The target is a peptidylprolyl isomerase from a fungus of the class Agaricomycetes (incertae sedis).

Target sequence: MCFIGPTLTSSAFQGVTIEMITPGDGKNFPKKGDTVTIHYTGTLEDGTKFDSSVDRQKPFQTEIGVGKVIRGWDEGVPQLSLQQKAILTCTPDYAYGARGFPPIIPPNATLKFEVQLLSIN

Starting nanobody, numbered sequentially along the chain: QVQLVESGGGSAQPGGSLRLSCAVSGSGLRIPSLGWFRQAPGKQRELVARIAGLMFLTNYADSVKGRFTISRDNGWNTVYLQSNSLKPEDSAVYYCNVDYGDDDDPSYKDYWGQGTQVTVSS

Predicted complex (target, then binder):
């Protein structure tokens, strides 16, 4: 387990870490089963962009906490408050695992997502 | 358990179109990706198209790029393959696949449908 110091981020836990870029409202957090609307940009560890809702100019909408997205999002997004922008770093077990999604996501890839929580429900 | 039922196969003329559907049923499972594979007689099964559960990532075999489109409904109940500009070499049995890609889960399994025949006249 890698401990991240208390100065900048929440503690790393179970394969997703969260680094705040812009604070949210600190009050409204998604709950299991909520529909969230998110802008994101996903990159590989080397910085290669593999997807972005910002590039498509269409926010991504999903139920959260119910297994419809990668585990890193299911556990990480509920830790964001409304309007928060953060970087989620997801280990392979919390992303696409040993299989990846070739050729876009290699096997055993750690993924980074710059996300902004735009709305809840 | 997860069950997959393909439909929409049949015969087409060269240049024609078919829309394949795969109905997915089963309880509460994480379905990280769905795909279509095909197998012609005497050949190995090959990937046609895949779609990931997050961010609508898609991947196509080179032989179908620009002609085939994979899509899904929001509830993961149905996955579609819109197959346009069909060629005789597209003739094969098409299989729907769900890749339950959480390698940490002891119940992890690949699920396959029984297949649907696509025949494009030569």
């Amino acid at each position: 387990m890698c401990f991240i110091g208390p100065t900048l981020t929440s503690s790393a836990f179970q394969g997703v870490t969260i680094e705040m870029i812009t604070p949210g409202d600190g009050k409204n957090f998604p709950k299991k089963g909520d529909t969230v609307t998110i802008h994101y940009t996903g990159t590989l560890e080397d910085g290669t962009k593999f997807d972005s809702s910002v590039d498509r100019q269409k926010p991504f909408q999903t139920e959260i906490g119910v297994g419809k997205v990668i585990r890193g999002w299911d556990e990480g997004v509920p830790q964001l408050s409304l309007q928060q922008k953060a970087i989620l770093t997801c280990t392979p077990d919390y992303a696409y695992g040993a299989r990846g999604f070739p050729p876009i996501i290699p096997p055993n890839a750690t993924l980074k997502f710059e996300v902004q929580l735009l709305s809840i429900n | 358990q997860v069950q997959l039922v393909e439909s929409g196969g049949g015969s087409a003329q060269p240049g024609g179109s078919l829309r394949l559907s795969c109905a997915v049923s089963g309880s509460g499972l994480r379905i990280p990706s769905l795909g279509w594979f095909r197998q012609a007689p005497g050949k190995q099964r090959e990937l046609v198209a895949r779609i990931a559960g997050l961010m609508f990532l898609t991947n196509y075999a080179d032989s179908v790029k620009g002609r085939f489109t994979i899509s899904r409904d929001n509830g993961w109940n149905t996955v579609y393959l819109q197959s346009n500009s069909l060629k005789p070499e597209d003739s094969a049995v098409y299989y729907c696949n769900v890749d339950y890609g959480d390698d940490d889960d002891p119940s992890y399994k690949d699920y396959w449908g029984q297949g649907t025949q696509v025949t494009v006249s030569s």

Every interface and every ranking described here came from a structure prediction model; nothing was measured in a laboratory.

The first variant joined two swaps in CDR2, Arg50→Leu + Leu54→Phe. Carrying them, the binder was probably weaker than the running best, which was still the starting design. Arg50 had packed on the target's Phe101 and hydrogen-bonded to the backbone of Pro102, while Leu54 sat among the target's Phe60, Val69, Ile70 and Trp73. Leucine cannot replace arginine's hydrogen bond, which may have contributed, but the new pose was too uncertain to show what either residue did.

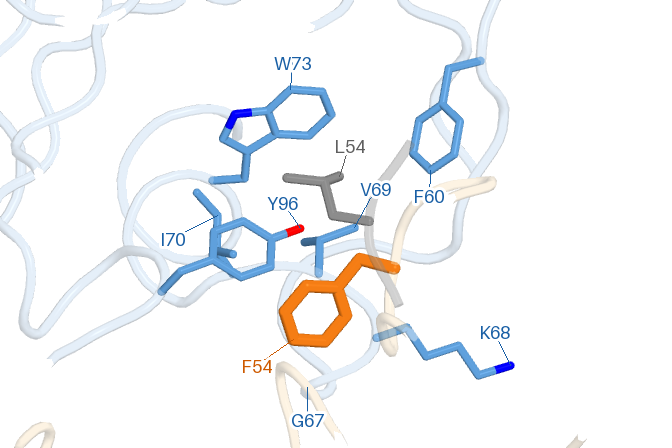
Close-up of Leu54→Phe, old side chain gray, new one orange and target residues blue, including Phe60, Val69, Ile70 and Trp73. These views use one predicted model apiece and draw its polar contacts as dashes; only those that persist from model to model count as bonds in the text.

Next came Leu57→Tyr in CDR2 + Asp104→Leu in CDR3. Bearing these substitutions, the binder was predicted to bind the target less strongly, and neither was kept. Leu57 had packed on the target's Asp51, Phe101, Ile104 and Ile105; Asp104 had made no steady contact. Tyrosine's greater bulk may have suited Leu57's site poorly, but again the modelled pose could not be trusted, and the two effects cannot be separated.

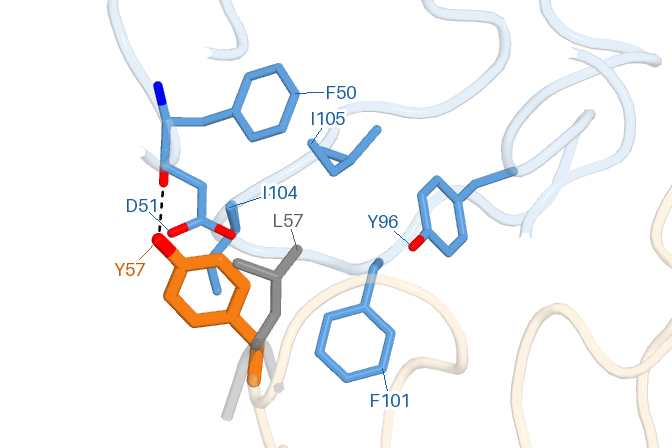
Close-up of Leu57→Tyr, with the target's Asp51, Phe101, Ile104 and Ile105 among the residues drawn.

The Ile31→Leu + Asp110→Tyr variant, with one swap in CDR1 and one in CDR3, was thought to leave the binder just as able to bind the target, so the start remained the running best. Residue 31 had no steady contact before or after. Asp110 had formed a salt bridge with the target's Arg99; Tyr110 hydrogen-bonded to that arginine and packed on it. One kind of contact probably stood in for the other. Nearby, Tyr108 gained a hydrogen bond to the backbone of Arg99, while Arg30 lost one to the backbone of Val69.

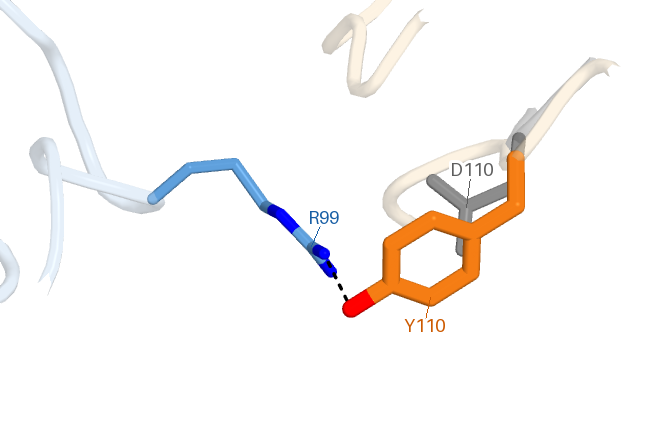
Close-up of Asp110→Tyr beside the target's Arg99, with the old binder laid onto the new pose.

Ile51→Phe in CDR2 + Asp104→His in CDR3: a worse binder, by prediction, and both swaps were dropped. Residue 51 only grazed the target's Phe101 in either form, and His104 came no more than marginally close to Asp93. Arg30 lost its hydrogen bond to the backbone of Val69, while Ile31 gained a backbone-to-backbone one with Gly67. These small, mixed changes do not clearly explain the result.

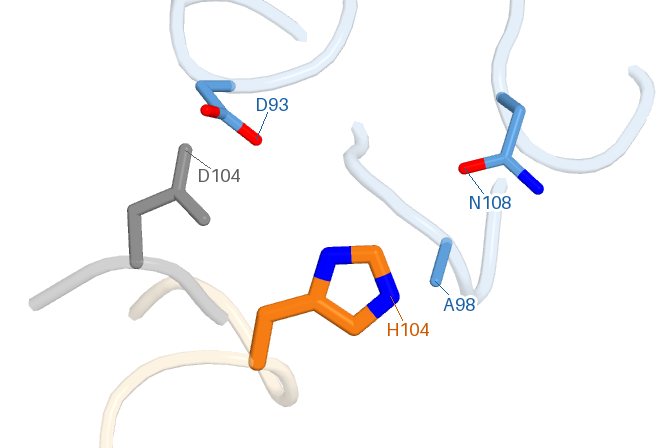
Close-up of Asp104→His with the target's Asp93, Ala98 and Asn108, the old binder laid onto the new pose.

A single swap in CDR1 followed, Pro32→Leu. Carrying it, the binder was probably stronger than the running best, and Leu32 was carried forward. Pro32 had made no steady contact; Leu32 lightly touched the target's Ala95 and Tyr96, a setting that plausibly suits a nonpolar side chain. The other changes were mixed. Arg30 now packed on Ile70 but lay close to the like-charged Arg71, Arg50 lost its hydrogen bond to Pro102, and Leu54 lost its packing on Val69 and Ile70.

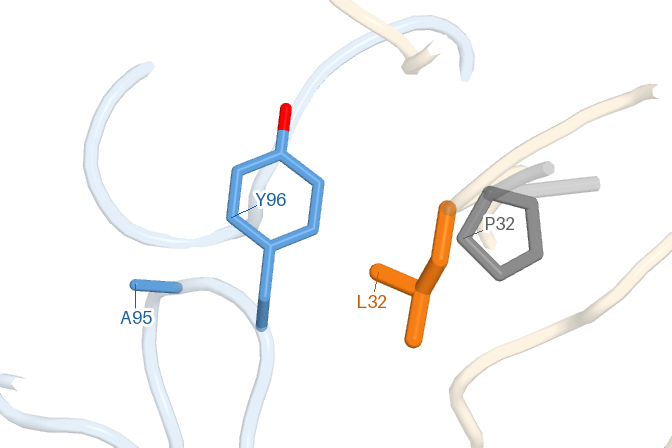
Close-up of Pro32→Leu, with the target's Ala95 and Tyr96.

On that background came two swaps in CDR2, Arg50→Lys + Met55→Gly. Bearing them, the binder was predicted to bind the target more strongly, and both were kept. Arg50 had packed on the target's Phe101 while lying near the like-charged Arg99; Lys50 kept the packing without that close approach, so eased repulsion may have helped. Met55 had packed on Phe60, which Gly55 merely brushed. Leu54 regained Val69 and Ile70 but gave up Phe60, and Phe56 now packed on Tyr40. Which swap mattered more is unresolved.

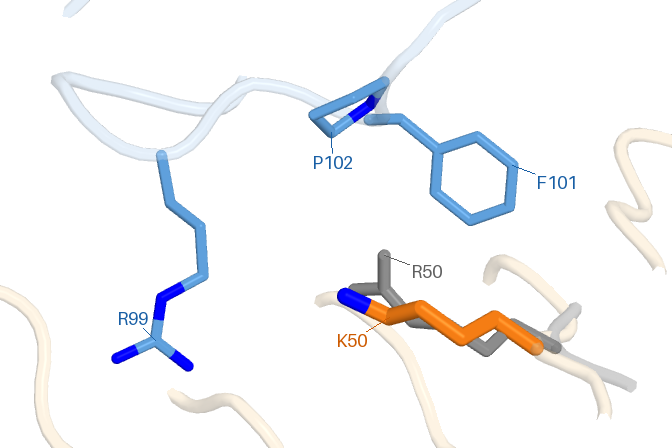
Close-up of Arg50→Lys, with the target's Arg99, Phe101 and Pro102.

Position 110 in CDR3 was then revisited. The Asp110→Glu variant was thought to leave the binder just as able to bind the target, and Asp110 stayed. In the running best, Asp110 made only slight contact with the target's Arg99, whereas Glu110 formed a salt bridge with it. That gain did not register in the ranking, perhaps because the charge was unchanged. Ala52 also gained packing on Tyr96 as Leu32 lost it.

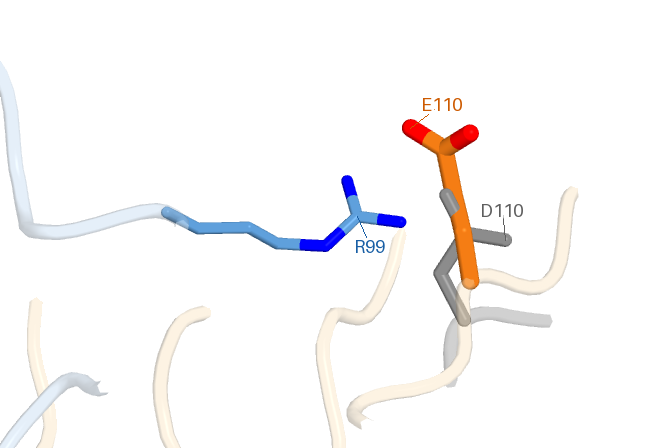
Close-up of Asp110→Glu, with the target's Arg99.

Gly53→Ser + Leu54→His, neighbors in CDR2: a better binder, by prediction, and both were carried forward. Gly53 had only skimmed the target's Phe60, Lys68 and Val69. Ser53's side chain hydrogen-bonded to the backbone of Ile70, and its own backbone to Tyr96. Leu54 had packed on Val69, Ile70 and Trp73; His54 packed on Tyr40, Phe50, Ile70, Trp73, Tyr96 and Phe113 and hydrogen-bonded to Asp51 and Tyr96. Being both aromatic and polar, histidine plausibly suits this largely aromatic pocket with an acid in it, though the pair was tested only together.

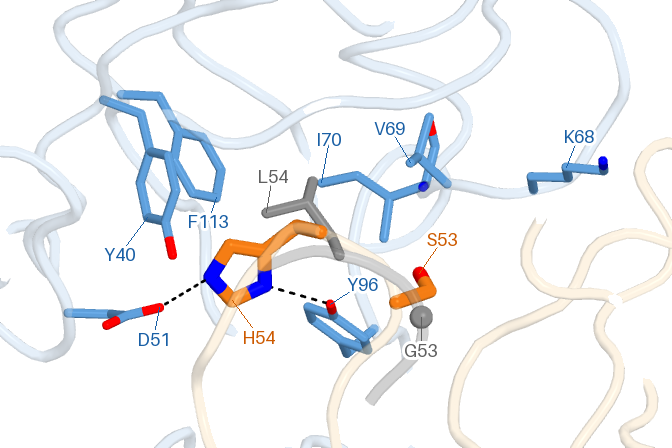
Close-up of Leu54→His and Gly53→Ser, with target residues including Tyr40, Asp51, Ile70, Tyr96 and Phe113.

Ser53→Tyr in CDR2 + Tyr108→Thr in CDR3 came next. Carrying them, the binder was probably weaker than the running best, so Ser53 and Tyr108 remained. Tyr53 packed on the target's Lys68 but lost both of Ser53's hydrogen bonds. Tyr108 had hydrogen-bonded to the backbone of Tyr96 and Ala98 and packed on Gly97 and Arg99; Thr108 kept only Arg99. His54 also lost Tyr40, Phe50 and its bond to Asp51. The likeliest reason is lost hydrogen bonding, shared between the two sites.

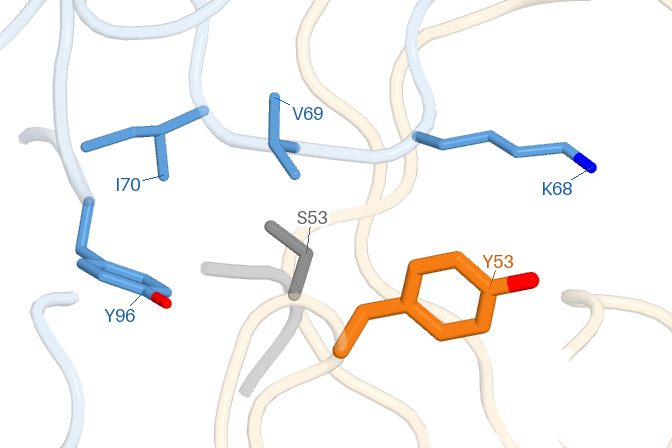
Close-up of Ser53→Tyr, with the target's Lys68, Val69, Ile70 and Tyr96.

Another pair in CDR2 was His54→Tyr + Leu57→Trp. Bearing it, the binder was predicted to bind the target far less strongly, and it was rejected. Tyr54 still packed on the target's Tyr40, Trp73, Tyr96 and Phe113, but His54's hydrogen bonds to Asp51 and Tyr96 were gone. Trp57 kept Leu57's packing partners yet lost its backbone hydrogen bond to Asp51. Ser53 and Phe56 each lost a backbone hydrogen bond too. Added aromatic bulk probably cost more in polar contacts than it returned, though neither swap can be blamed alone.

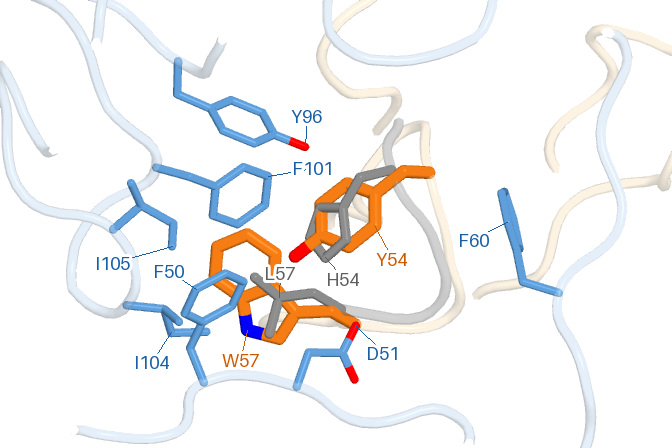
Close-up of His54→Tyr and Leu57→Trp, with target residues including Phe50, Asp51, Phe60, Tyr96 and Phe101.

The Arg30→Gly + Ile31→Val variant, both swaps in CDR1, was thought to leave the binder much less able to bind the target, and the running best stood. Arg30 had formed a salt bridge with the target's Asp74, hydrogen-bonded to the backbone of Val69, and packed on Gly67, Val69, Ile70, Arg71 and Asp74. Gly30, with no side chain to offer, only grazed Gly67 and Val69. Val31 kept residue 31's backbone hydrogen bond with Gly67, so the loss at 30 is the likelier cause, though not an isolated one.

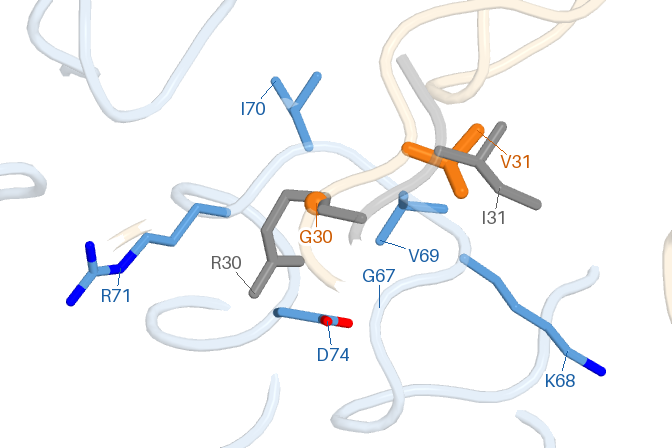
Close-up of Arg30→Gly and Ile31→Val, with target residues including Gly67, Val69, Arg71 and Asp74.

Ser33→Ile in CDR1 + Phe56→Trp in CDR2: no change in binding, by prediction, and neither was adopted. Ser33 had packed on the target's Phe101; Ile33 added Tyr96 and Arg99. Trp56 kept Phe56's backbone hydrogen bond to Tyr40 and its packing on Ser53, Arg56, Lys58 and Phe60, but lost its packing on Tyr40 and Pro59 and a backbone bond to Arg56. Gains and losses may simply have balanced, as one large aromatic replaced another.

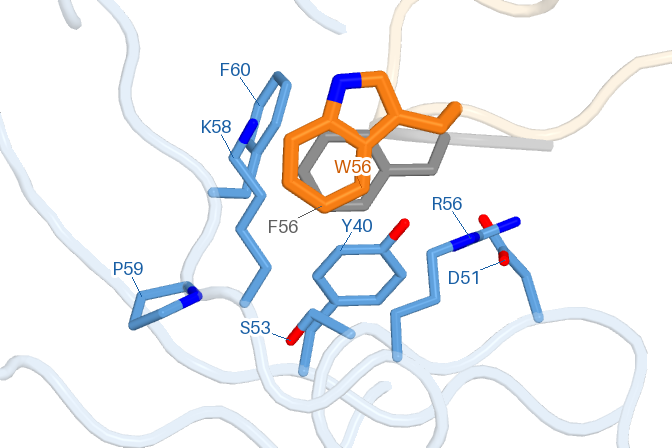
Close-up of Phe56→Trp, with target residues including Tyr40, Arg56, Lys58, Pro59 and Phe60.

Gly101→Glu was a lone swap in CDR3. Carrying it, the binder was probably weaker than the running best, and Gly101 was retained. Neither residue steadily touched the target. Asp103, however, lost its salt bridge, backbone hydrogen bond and packing, all with the target's Arg71. A larger, charged side chain may have disturbed the loop that positions Asp103.

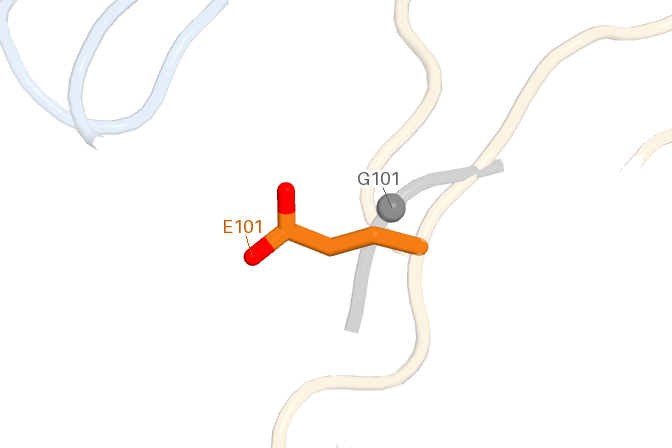
Close-up of Gly101→Glu, with no target residue close enough to be drawn.

Charge entered CDR2 twice with Ala52→Lys + Leu57→Asp. Bearing both, the binder was predicted to bind the target far less strongly, and both were discarded. Lys52 kept Ala52's packing on the target's Tyr96 and Phe101 and added a salt bridge with Asp51. Asp57 paired with Arg56, but it lay near the like-charged Asp51 and lost Phe101 and Ile105. His54 also lost its packing on Tyr40 and Phe50. An acid in Leu57's largely nonpolar site is a plausible cause, though the swaps were not separated.

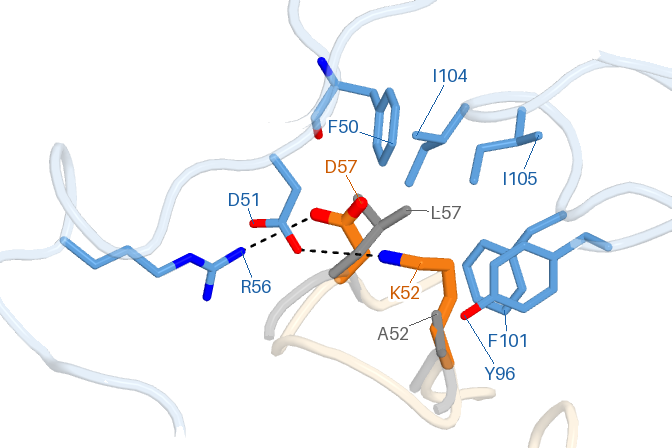
Close-up of Leu57→Asp and Ala52→Lys, with target residues including Asp51, Arg56, Phe101, Ile104 and Ile105.

The Leu57→Val + Asp103→Glu variant, spanning CDR2 and CDR3, was thought to leave the binder less able to bind the target, and the running best was unchanged. Val57 kept the backbone hydrogen bond to the target's Asp51 but lost Ile105, as might be expected of a smaller side chain. Glu103 barely reached Arg71, giving up Asp103's salt bridge despite having the same charge. Either loss could have mattered.

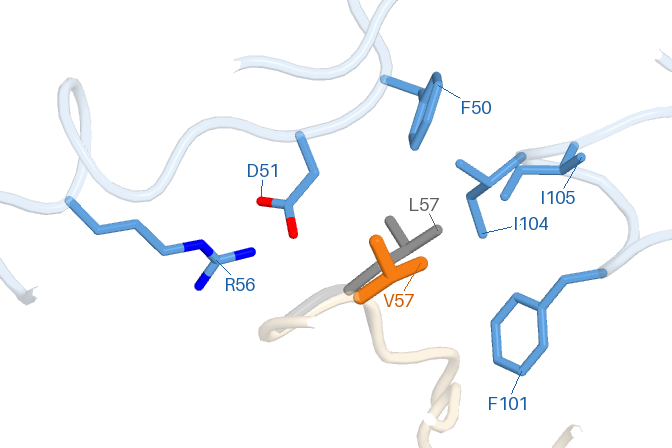
Close-up of Leu57→Val, with target residues including Asp51, Phe101, Ile104 and Ile105.

His54→Lys + Phe56→Pro, both in CDR2: a worse binder, by prediction, so His54 and Phe56 stayed. Lys54 packed only on the target's Val69 and Ile70 and hydrogen-bonded to the backbone of Gly67, leaving most of the aromatic pocket. Pro56 lost both of Phe56's backbone hydrogen bonds. The whole pose shifted, and Arg30 lost several contacts. Lysine's lack of an aromatic ring may explain part of this, but the shift blurs the cause.

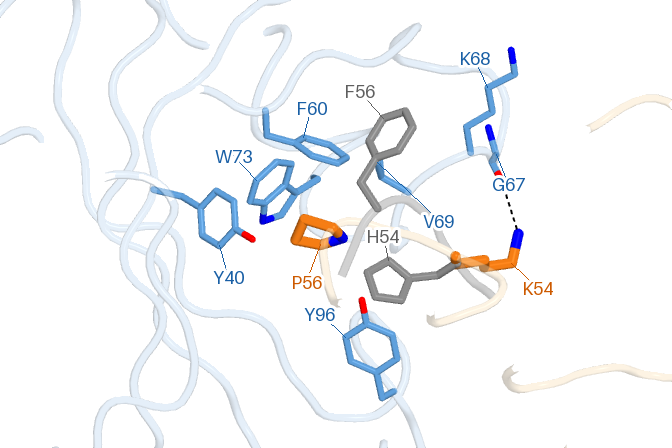
Close-up of His54→Lys and Phe56→Pro, with target residues including Tyr40, Phe60, Gly67, Trp73 and Tyr96, the old binder laid onto the new pose.

In CDR1, Leu29→Gly + Arg30→His was also tried. Carrying this pair, the binder was probably no different from the running best, and neither swap was taken up. Residue 29 only brushed the target's Gly67 in either form. His30 lost Arg30's salt bridge with Asp74 but hydrogen-bonded to it and still packed on Gly67, Ile70, Arg71 and Asp74. Retaining a polar side chain that reached Asp74 may have been enough.

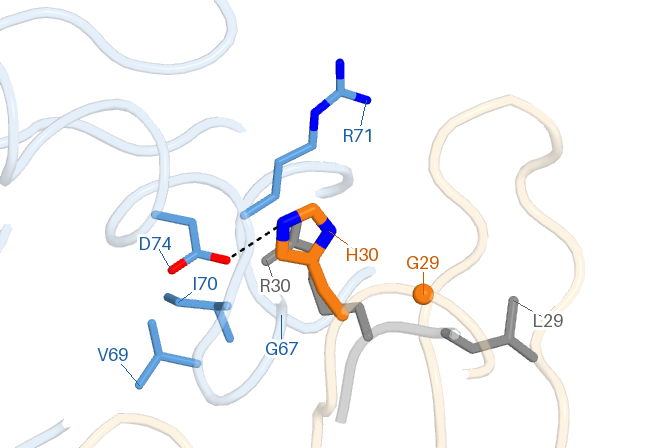
Close-up of Arg30→His and Leu29→Gly, with target residues including Gly67, Ile70, Arg71 and Asp74.

The overall best was therefore the variant carrying Pro32→Leu + Arg50→Lys + Gly53→Ser + Leu54→His + Met55→Gly, predicted to bind far more strongly than the start.

Final nanobody: QVQLVESGGGSAQPGGSLRLSCAVSGSGLRILSLGWFRQAPGKQRELVAKIASHGFLTNYADSVKGRFTISRDNGWNTVYLQSNSLKPEDSAVYYCNVDYGDDDDPSYKDYWGQGTQVTVSS

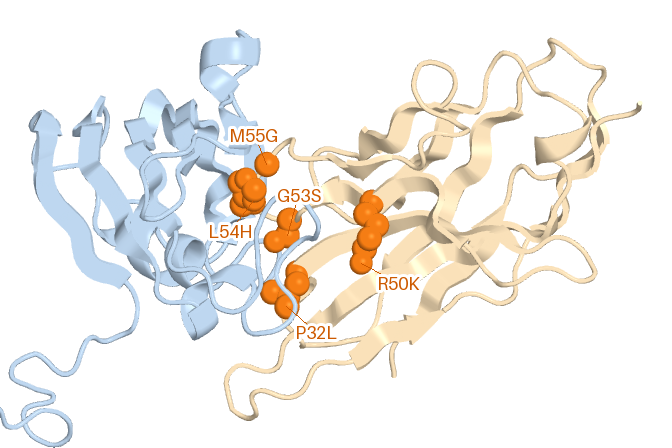
The whole final complex, target pale blue and binder pale orange, with the side chains that differ from the start as orange spheres.

The predictions favor a binder whose CDR2 carries the center of the interface. Position 54 wants a side chain both aromatic and polar: histidine fared best in the pocket of Tyr40, Phe50, Trp73, Tyr96 and Phe113 beside Asp51, while phenylalanine, tyrosine and lysine all appeared in weaker pairs. Position 53 favors a small hydrogen-bonding residue such as serine. Position 57 favors leucine; tyrosine, tryptophan, valine and aspartate each came with a loss, though always alongside another swap. Lysine seems to suit position 50, next to Phe101, and an aromatic residue position 56, where proline fared badly in a pair.

In CDR1, leucine at 32 helped on its own, and position 30 wants a polar side chain that reaches Asp74: arginine or histidine, apparently not glycine. In CDR3, Asp103 is worth keeping opposite Arg71, as is Gly101, whose replacement by glutamate alone was unfavorable. Tyr108 looks useful, on less certain evidence. Position 110, facing Arg99, tolerated aspartate, glutamate and tyrosine alike. What to avoid, on these predictions, is an acid near Asp51, bulk that costs hydrogen bonds, and any swap that disturbs the loop holding Asp103.